Side-chain replacements in a minibinder against a Hydrogenophaga cyclic nucleotide-binding domain-containing protein

Target sequence: MNSTHFELLGGAQDHAAEIHEIFGNTPVLDRLDLAETTALCRYMAVYSAGRHTRLMQQGELTNHLLIVLTGSAEAVQTNNDGSVCSRLSLAPGDSWGELALLNGEPVSATCVTTEPVDFLLITRSAYKDLLLTFPRLANKLLLRFLHTASKRLEWAQTRLQAGAPAH

Starting minibinder, 81 residues: MDDPAEDEEIRRQLRRVRRALRRLRRFLRAAPPPLFGDPPDPGEPPRPDPEERDANRYLYRMVLAFFRLLRRFEELLARRR

Folding the sequences together gives this model.
């Protein structure tokens, strides 16, 4: 989180109704109600970033996960020679950094905004506290990560079948 | 495809990822209500019973394993070109 280009807007609880709406607009049935969303927001913060801002760098030990609220970003993976080998669009409700959150592992792609973005951030320490205090809410958050992961898997399968690089 | 051995490895990892996701989905459909139910009443004990705790640990490990397999698959696919 050092040397970031994004601005802290505050705790997520001040935005709970908007966050709840965004969570409910994803194509998967979200089992979070407003009260549960409000409780989850106590473990998260809202940030803002302008266009073309690097939110995460491939190989970085971020120890946090982000969820896009407004705007759009891309997760871009590069080879050792610097060539782009994968590019995945991140829309409102999409997340990035699951292994960094769950197991402290480096992120596998550089995440860059393609327009101004507001996003949620949850640190590994905050997630561990959530898991100890409200494990059922932590489990519901894991289900959201699986939704985004299913999209990633389907995208990767399409690339494998077509032999084409990501857009 | 340039390398048949690499392509076979990529397809093998895809099968492992798919299997992990199916197992996870099957577990979630069978999961008892305490994993996803309403919060406890205000007077309840501060920590879950042992059965709920074991189920939570199992779910966490399954999700972590799935994301590791997904990462490996994505990394192999990325190196293909």
């Amino acid at each position: 989180m050092n040397s970031t280009h994004f601005e802290l807007l505050g705790g997520a609880q001040d935005h709970a109704a908007e966050i709840h709406e965004i969570f409910g607009n994803t194509p998967v049935l979200d089992r979070l109600d407003l009260a549960e969303t409000t409780a989850l927001c106590r473990y998260m913060a809202v940030y803002s970033a302008g266009r073309h801002t690097r939110l995460m760098q491939q190989g970085e030990l971020t120890n946090h996960l982000l969820i896009v609220l407004t705007g759009s970003a891309e997760a871009v993976q590069t080879n050792n020679d610097g060539s782009v080998c994968s590019r995945l669009s991140l829309a409102p409700g999409d997340s990035w950094g699951e292994l960094a959150l769950l197991n402290g592992e480096p992120v596998s792609a550089t995440c860059v905004t393609t327009e101004p973005v507001d996003f949620l951030l949850i640190t590994r320490s905050a997630y561990k506290d959530l898991l100890l205090t409200f494990p059922r809410l932590a489990n519901k958050l894991l289900l959201r990560f699986l939704h985004t992961a299913s999209k990633r898997l389907e995208w990767a399968q399409t690339r494998l079948q077509a032999g084409a690089p990501a857009h | 495809m340039d390398d048949p051995a690499e392509d076979e490895e990529i397809r093998r990892q895809l099968r492992r990822v798919r299997r992990a996701l199916r197992r996870l989905r099957r577990f979630l459909r069978a999961a008892p209500p305490p994993l996803f139910g309403d919060p406890p009443d205000p007077g309840e004990p501060p920590r879950p019973d042992p059965e709920e705790r074991d189920a939570n640990r199992y779910l966490y490990r399954m999700v972590l394993a799935f994301f590791r397999l997904l990462r490996r698959f994505e990394e192999l696919l990325a190196r293909r070109r």

The site on this cyclic nucleotide-binding domain-containing protein runs along a helical stretch from R136 to L160 and takes in a neighboring patch around L99, L102 and E105. The binder lays its third helix along this surface, supported by its first and second helices. All structures and binding outcomes here are computed predictions, not measurements. Each round makes its replacements in the current lead, initially the starting design.

In round 1, the L28W, F36W and L70R replacements reduce predicted affinity for the target. Binder W28 gains a hydrogen bond to target D30, but W36 leaves target N139, K140 and L143 for R136, whose salt bridge to binder E52 disappears. Binder R70 puts a positive charge beside target R152, where leucine had packed, so repulsion may contribute.

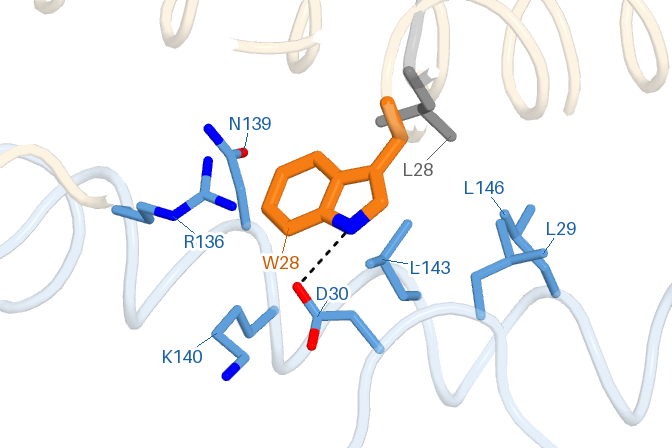
L28W near target D30, N139, K140 and L143, with the old side chain gray, the new one orange and target residues blue. Only one of the repeated predictions is pictured each time, with dashes for its possible hydrogen bonds; a bond that most other predictions lack is treated as absent in the text.

When L21I, L35I and F67H are modeled in round 2, the complex is destabilized. The binder shifts, and although its I21 packs against target L153 and E154, position 35 loses its backbone hydrogen bond to target N139. Binder H67 keeps most of phenylalanine's neighbors except target L146, but its polar ring may suit this largely nonpolar patch poorly.

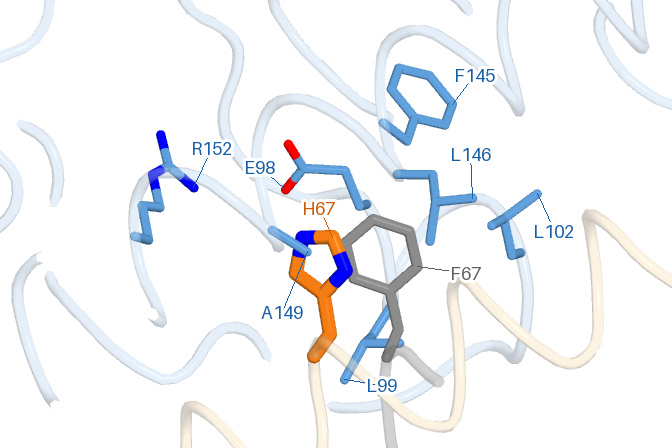
F67H among target E98, L99, F145, L146 and A149.

Judged against the current lead, the round 3 variant with L24M, E74R and R81A has a looser predicted hold. Binder M24 still meets target L146, and position 81 has no lasting contact either way. The likeliest cost is the charge reversal at binder position 74, which removes the salt bridge to target R152.

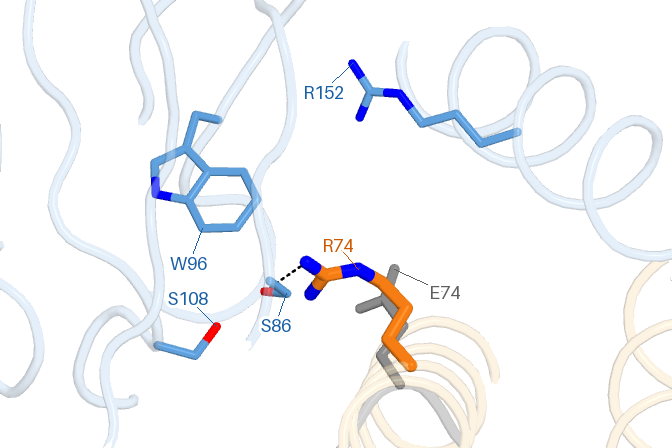
E74R with target S86, W96, S108 and R152.

With R25Y, Y60W and R68A in place in round 4, predicted binding stays level. Binder W60 trades a hydrogen bond to the backbone of target L102 for one to N139, and adds packing against target Y127 and L142. Binder A68 gives up the salt bridge to target E105, while binder Y25 only grazes the surface. Gains and losses may cancel.

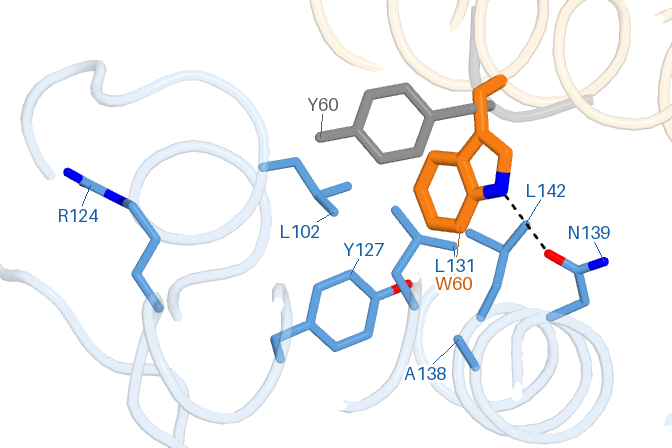
Y60W among target L102, Y127, L131, N139 and L142.

In round 5, the R25H, L35Y and F66M replacements sharply reduce predicted affinity, leaving no reliable model of the complex. In the current lead, binder F66 rests on target L146 and A149, and the backbone of binder L35 bonds to target N139. Losing the ring at 66 may matter, but the cause is unresolved.

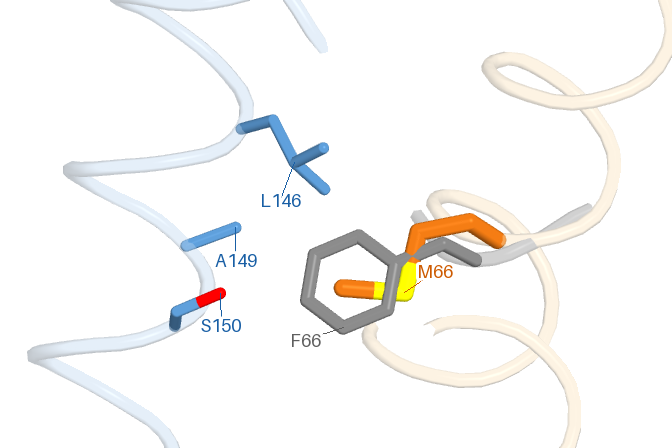
F66M beside target L146, A149 and S150.

When R25K, F36M and L70Y are modeled in round 6, the complex is destabilized. Binder K25 remains peripheral, and M36 abandons the packing that phenylalanine made against target N139, K140 and L143. The bulkier binder Y70 loses target A149, and the salt bridge from binder E74 to target R152 breaks. Either region could account for the decline.

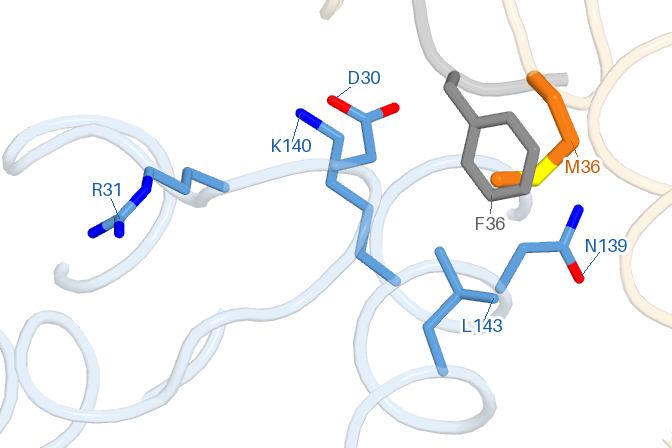
F36M with target D30, N139, K140 and L143.

Compared with the current lead, the round 7 variant with L35Y, L59M and A78V has a predicted hold that is neither firmer nor looser. The backbone hydrogen bond of binder position 35 moves from target N139 to R136, binder M59 stays against target N139, and binder V78 adds contact with target Q77. L35Y is tolerated here, so it probably does not explain round 5 alone.

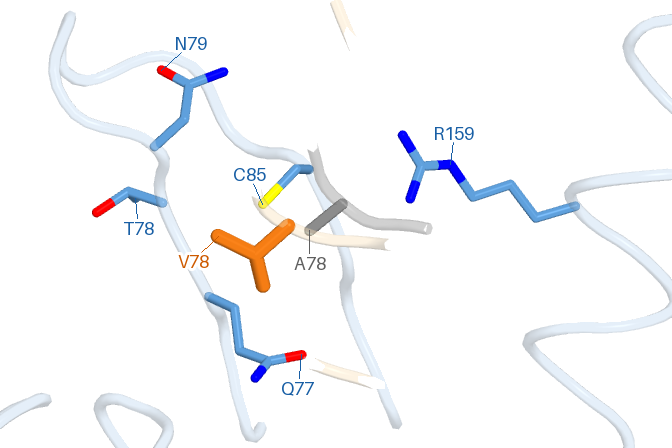
A78V near target Q77, N79 and C85.

With F67G, F73L and E74D in place in round 8, predicted binding falls steeply, and the binder cannot be placed with confidence. Glycine removes the side chain that lay among target L99, F145 and L146, and may weaken the binder's third helix. The other replacements shrink residues that reached target L153, A156, L160 and R152, so the damage may be shared.

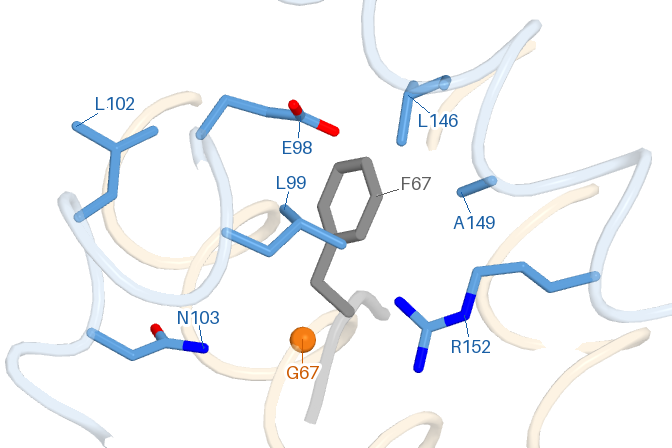
F67G with target E98, L99, L146 and A149.

In round 9, the L28W, L64V and A78W replacements are neutral with respect to predicted affinity. Binder W28 hydrogen-bonds to target D30, binder V64 adds target L102, and binder W78 bonds to target Q77 while covering W155 and R159. As in round 1, however, binder P34 and L35 lose their backbone hydrogen bonds, suggesting that tryptophan at 28 disturbs the second helix.

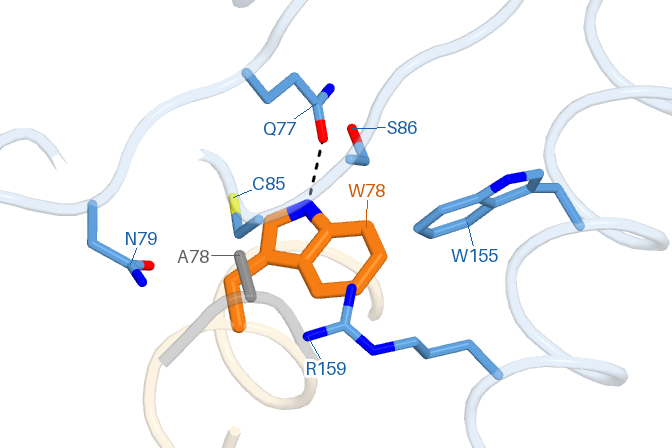
A78W among target Q77, C85, S86, W155 and R159.

When F67Y, R71Y and L77Y are modeled in round 10, the complex is destabilized. Binder Y67 hydrogen-bonds to the backbone of target F145 but loses L146. Binder Y71 lacks arginine's salt bridge to target E105 and its bond to the P106 backbone, and binder Y77 retains only target L160. These losses plausibly outweigh the gains.

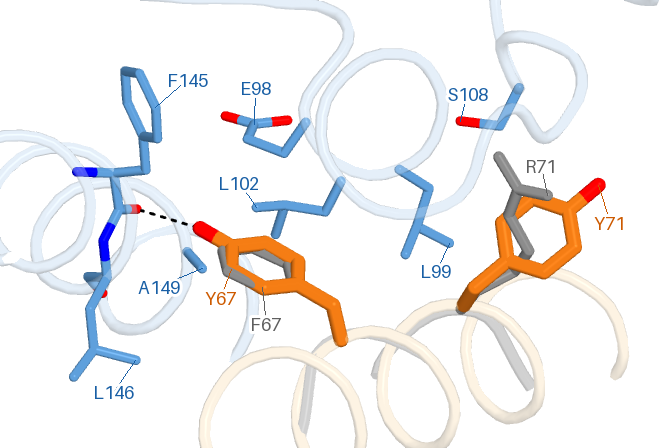
F67Y and R71Y with target E98, L99, S108 and F145.

Against the current lead, the round 11 variant with R18F, L28M and E52D is predicted to hold about as firmly. Binder F18 settles against target L153 and Q157, binder M28 adds target L29, and the shorter binder D52 preserves the salt bridge to target R136. Losses elsewhere, including binder F73's contact with target L153, may offset the added packing.

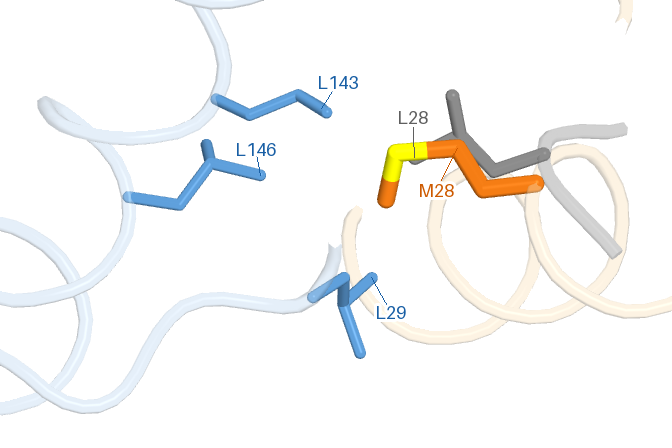
L28M beside target L29, L143 and L146.

With Y60V, F67K and E75N in place in round 12, predicted binding falls greatly, and no dependable arrangement emerges. Valine lacks the reach and hydroxyl of binder Y60, which engaged target L102 and L131, while lysine would bring a charge toward target L99 and F145. Both seem likelier causes than binder position 75, which only brushed target Q77.

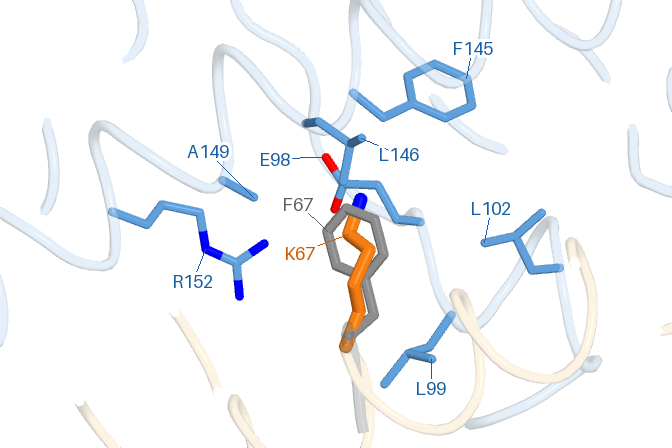
F67K laid onto the earlier design's pose, with target E98, L99, F145 and L146.

In round 13, the L14A, R18V and P40R replacements enhance predicted affinity, and this variant becomes the current lead. Binder A14 gives up leucine's packing against target Q157, which binder V18 only skims, and binder R40 has no stable partner. Elsewhere, binder R25 gains a hydrogen bond to target S150 and binder F73 reaches target Q157. The replaced residues' own contacts do not explain the gain.

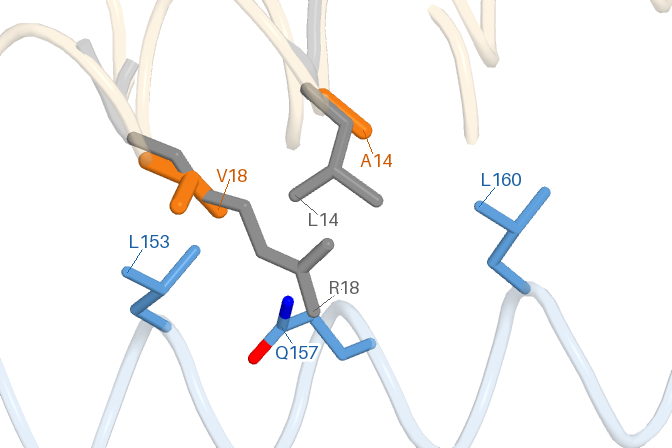
L14A and R18V near target L153, Q157 and L160.

When P45N, L59F and F67L are modeled in round 14, the complex is stabilized, and all three are carried forward. Binder F59 extends from target N139 onto L142 and L143, while binder L67 keeps only target L99 and binder N45 lightly meets target L132 and T133. The new aromatic packing may outweigh the reduced contact at 67, although no variant isolates it.

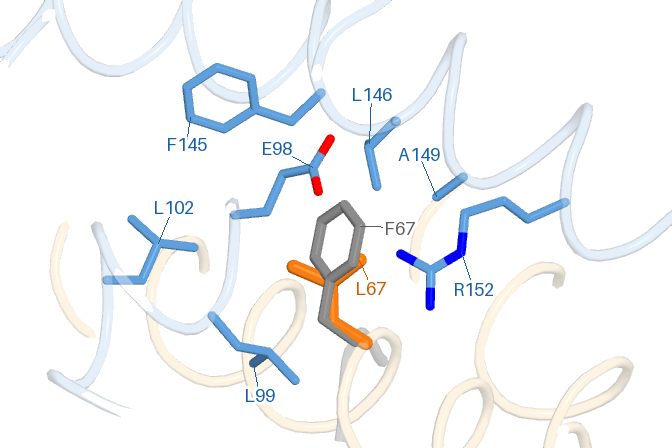
F67L with target E98, L99, F145, L146 and A149.

Judged against the current lead, the round 15 variant with V63F, L67P and R68W has a far looser predicted hold, and its placement is uncertain. Proline probably disrupts the binder's third helix, phenylalanine may crowd the spot where valine met target L146, and tryptophan cannot keep binder R68's salt bridge to target E105.

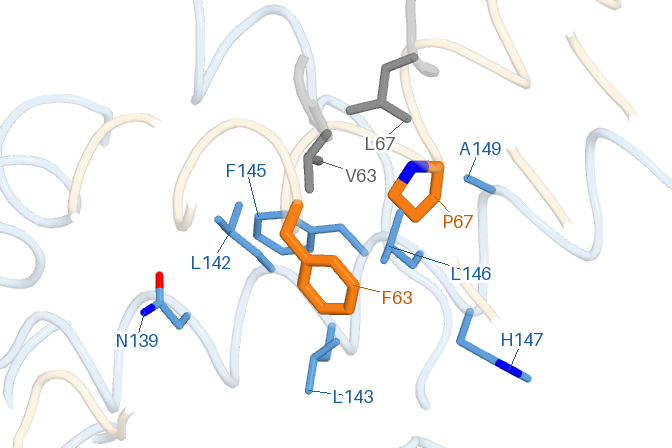
V63F and L67P laid onto the earlier design's pose, with target L142, F145 and L146.

The best design overall comes from round 14. It carries L14A, R18V, P40R, P45N, L59F and F67L, is predicted to bind better than the start, and has a confidently modeled interface.

Final sequence: MDDPAEDEEIRRQARRVVRALRRLRRFLRAAPPPLFGDPRDPGENPRPDPEERDANRYFYRMVLAFLRLLRRFEELLARRR

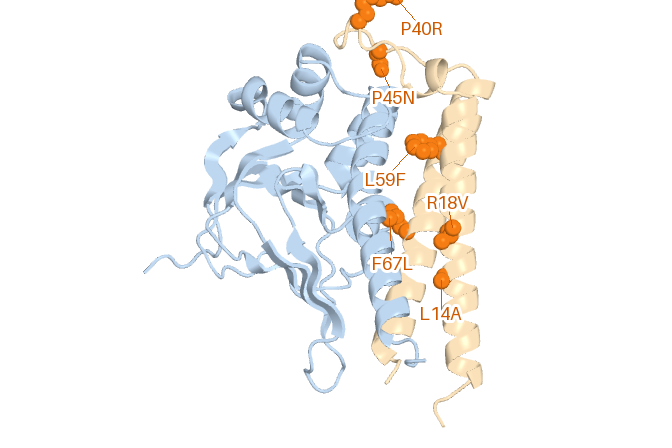
The final complex, with the target pale blue, the binder pale orange and side chains that differ from the start as orange spheres.

The predictions favor a continuous nonpolar face against the target's leucines from L142 to L160. The binder supplies it through F59, V63, F66, L70, F73 and L77, supported by V17, L24, L28 and F36. Binder position 67 appears to want a nonpolar side chain compatible with a helix, such as leucine or phenylalanine, and position 60 a large aromatic one. Around this face, the models favor acidic binder residues at 52 and 74, opposite target R136 and R152, and arginine at 71, opposite target E105. Binder N56 and the backbone at 34 and 35 add hydrogen bonds to target N139 and R136.

Because replacements come in groups, what to avoid remains an inference. Predicted binding is weaker in variants with a polar, charged or helix-breaking residue at binder position 67, a positive charge facing target R152, or a replacement of binder F36, L70 or R71. Extra contacts from larger side chains at binder positions 28 and 78 bring no net predicted gain in the combinations tried.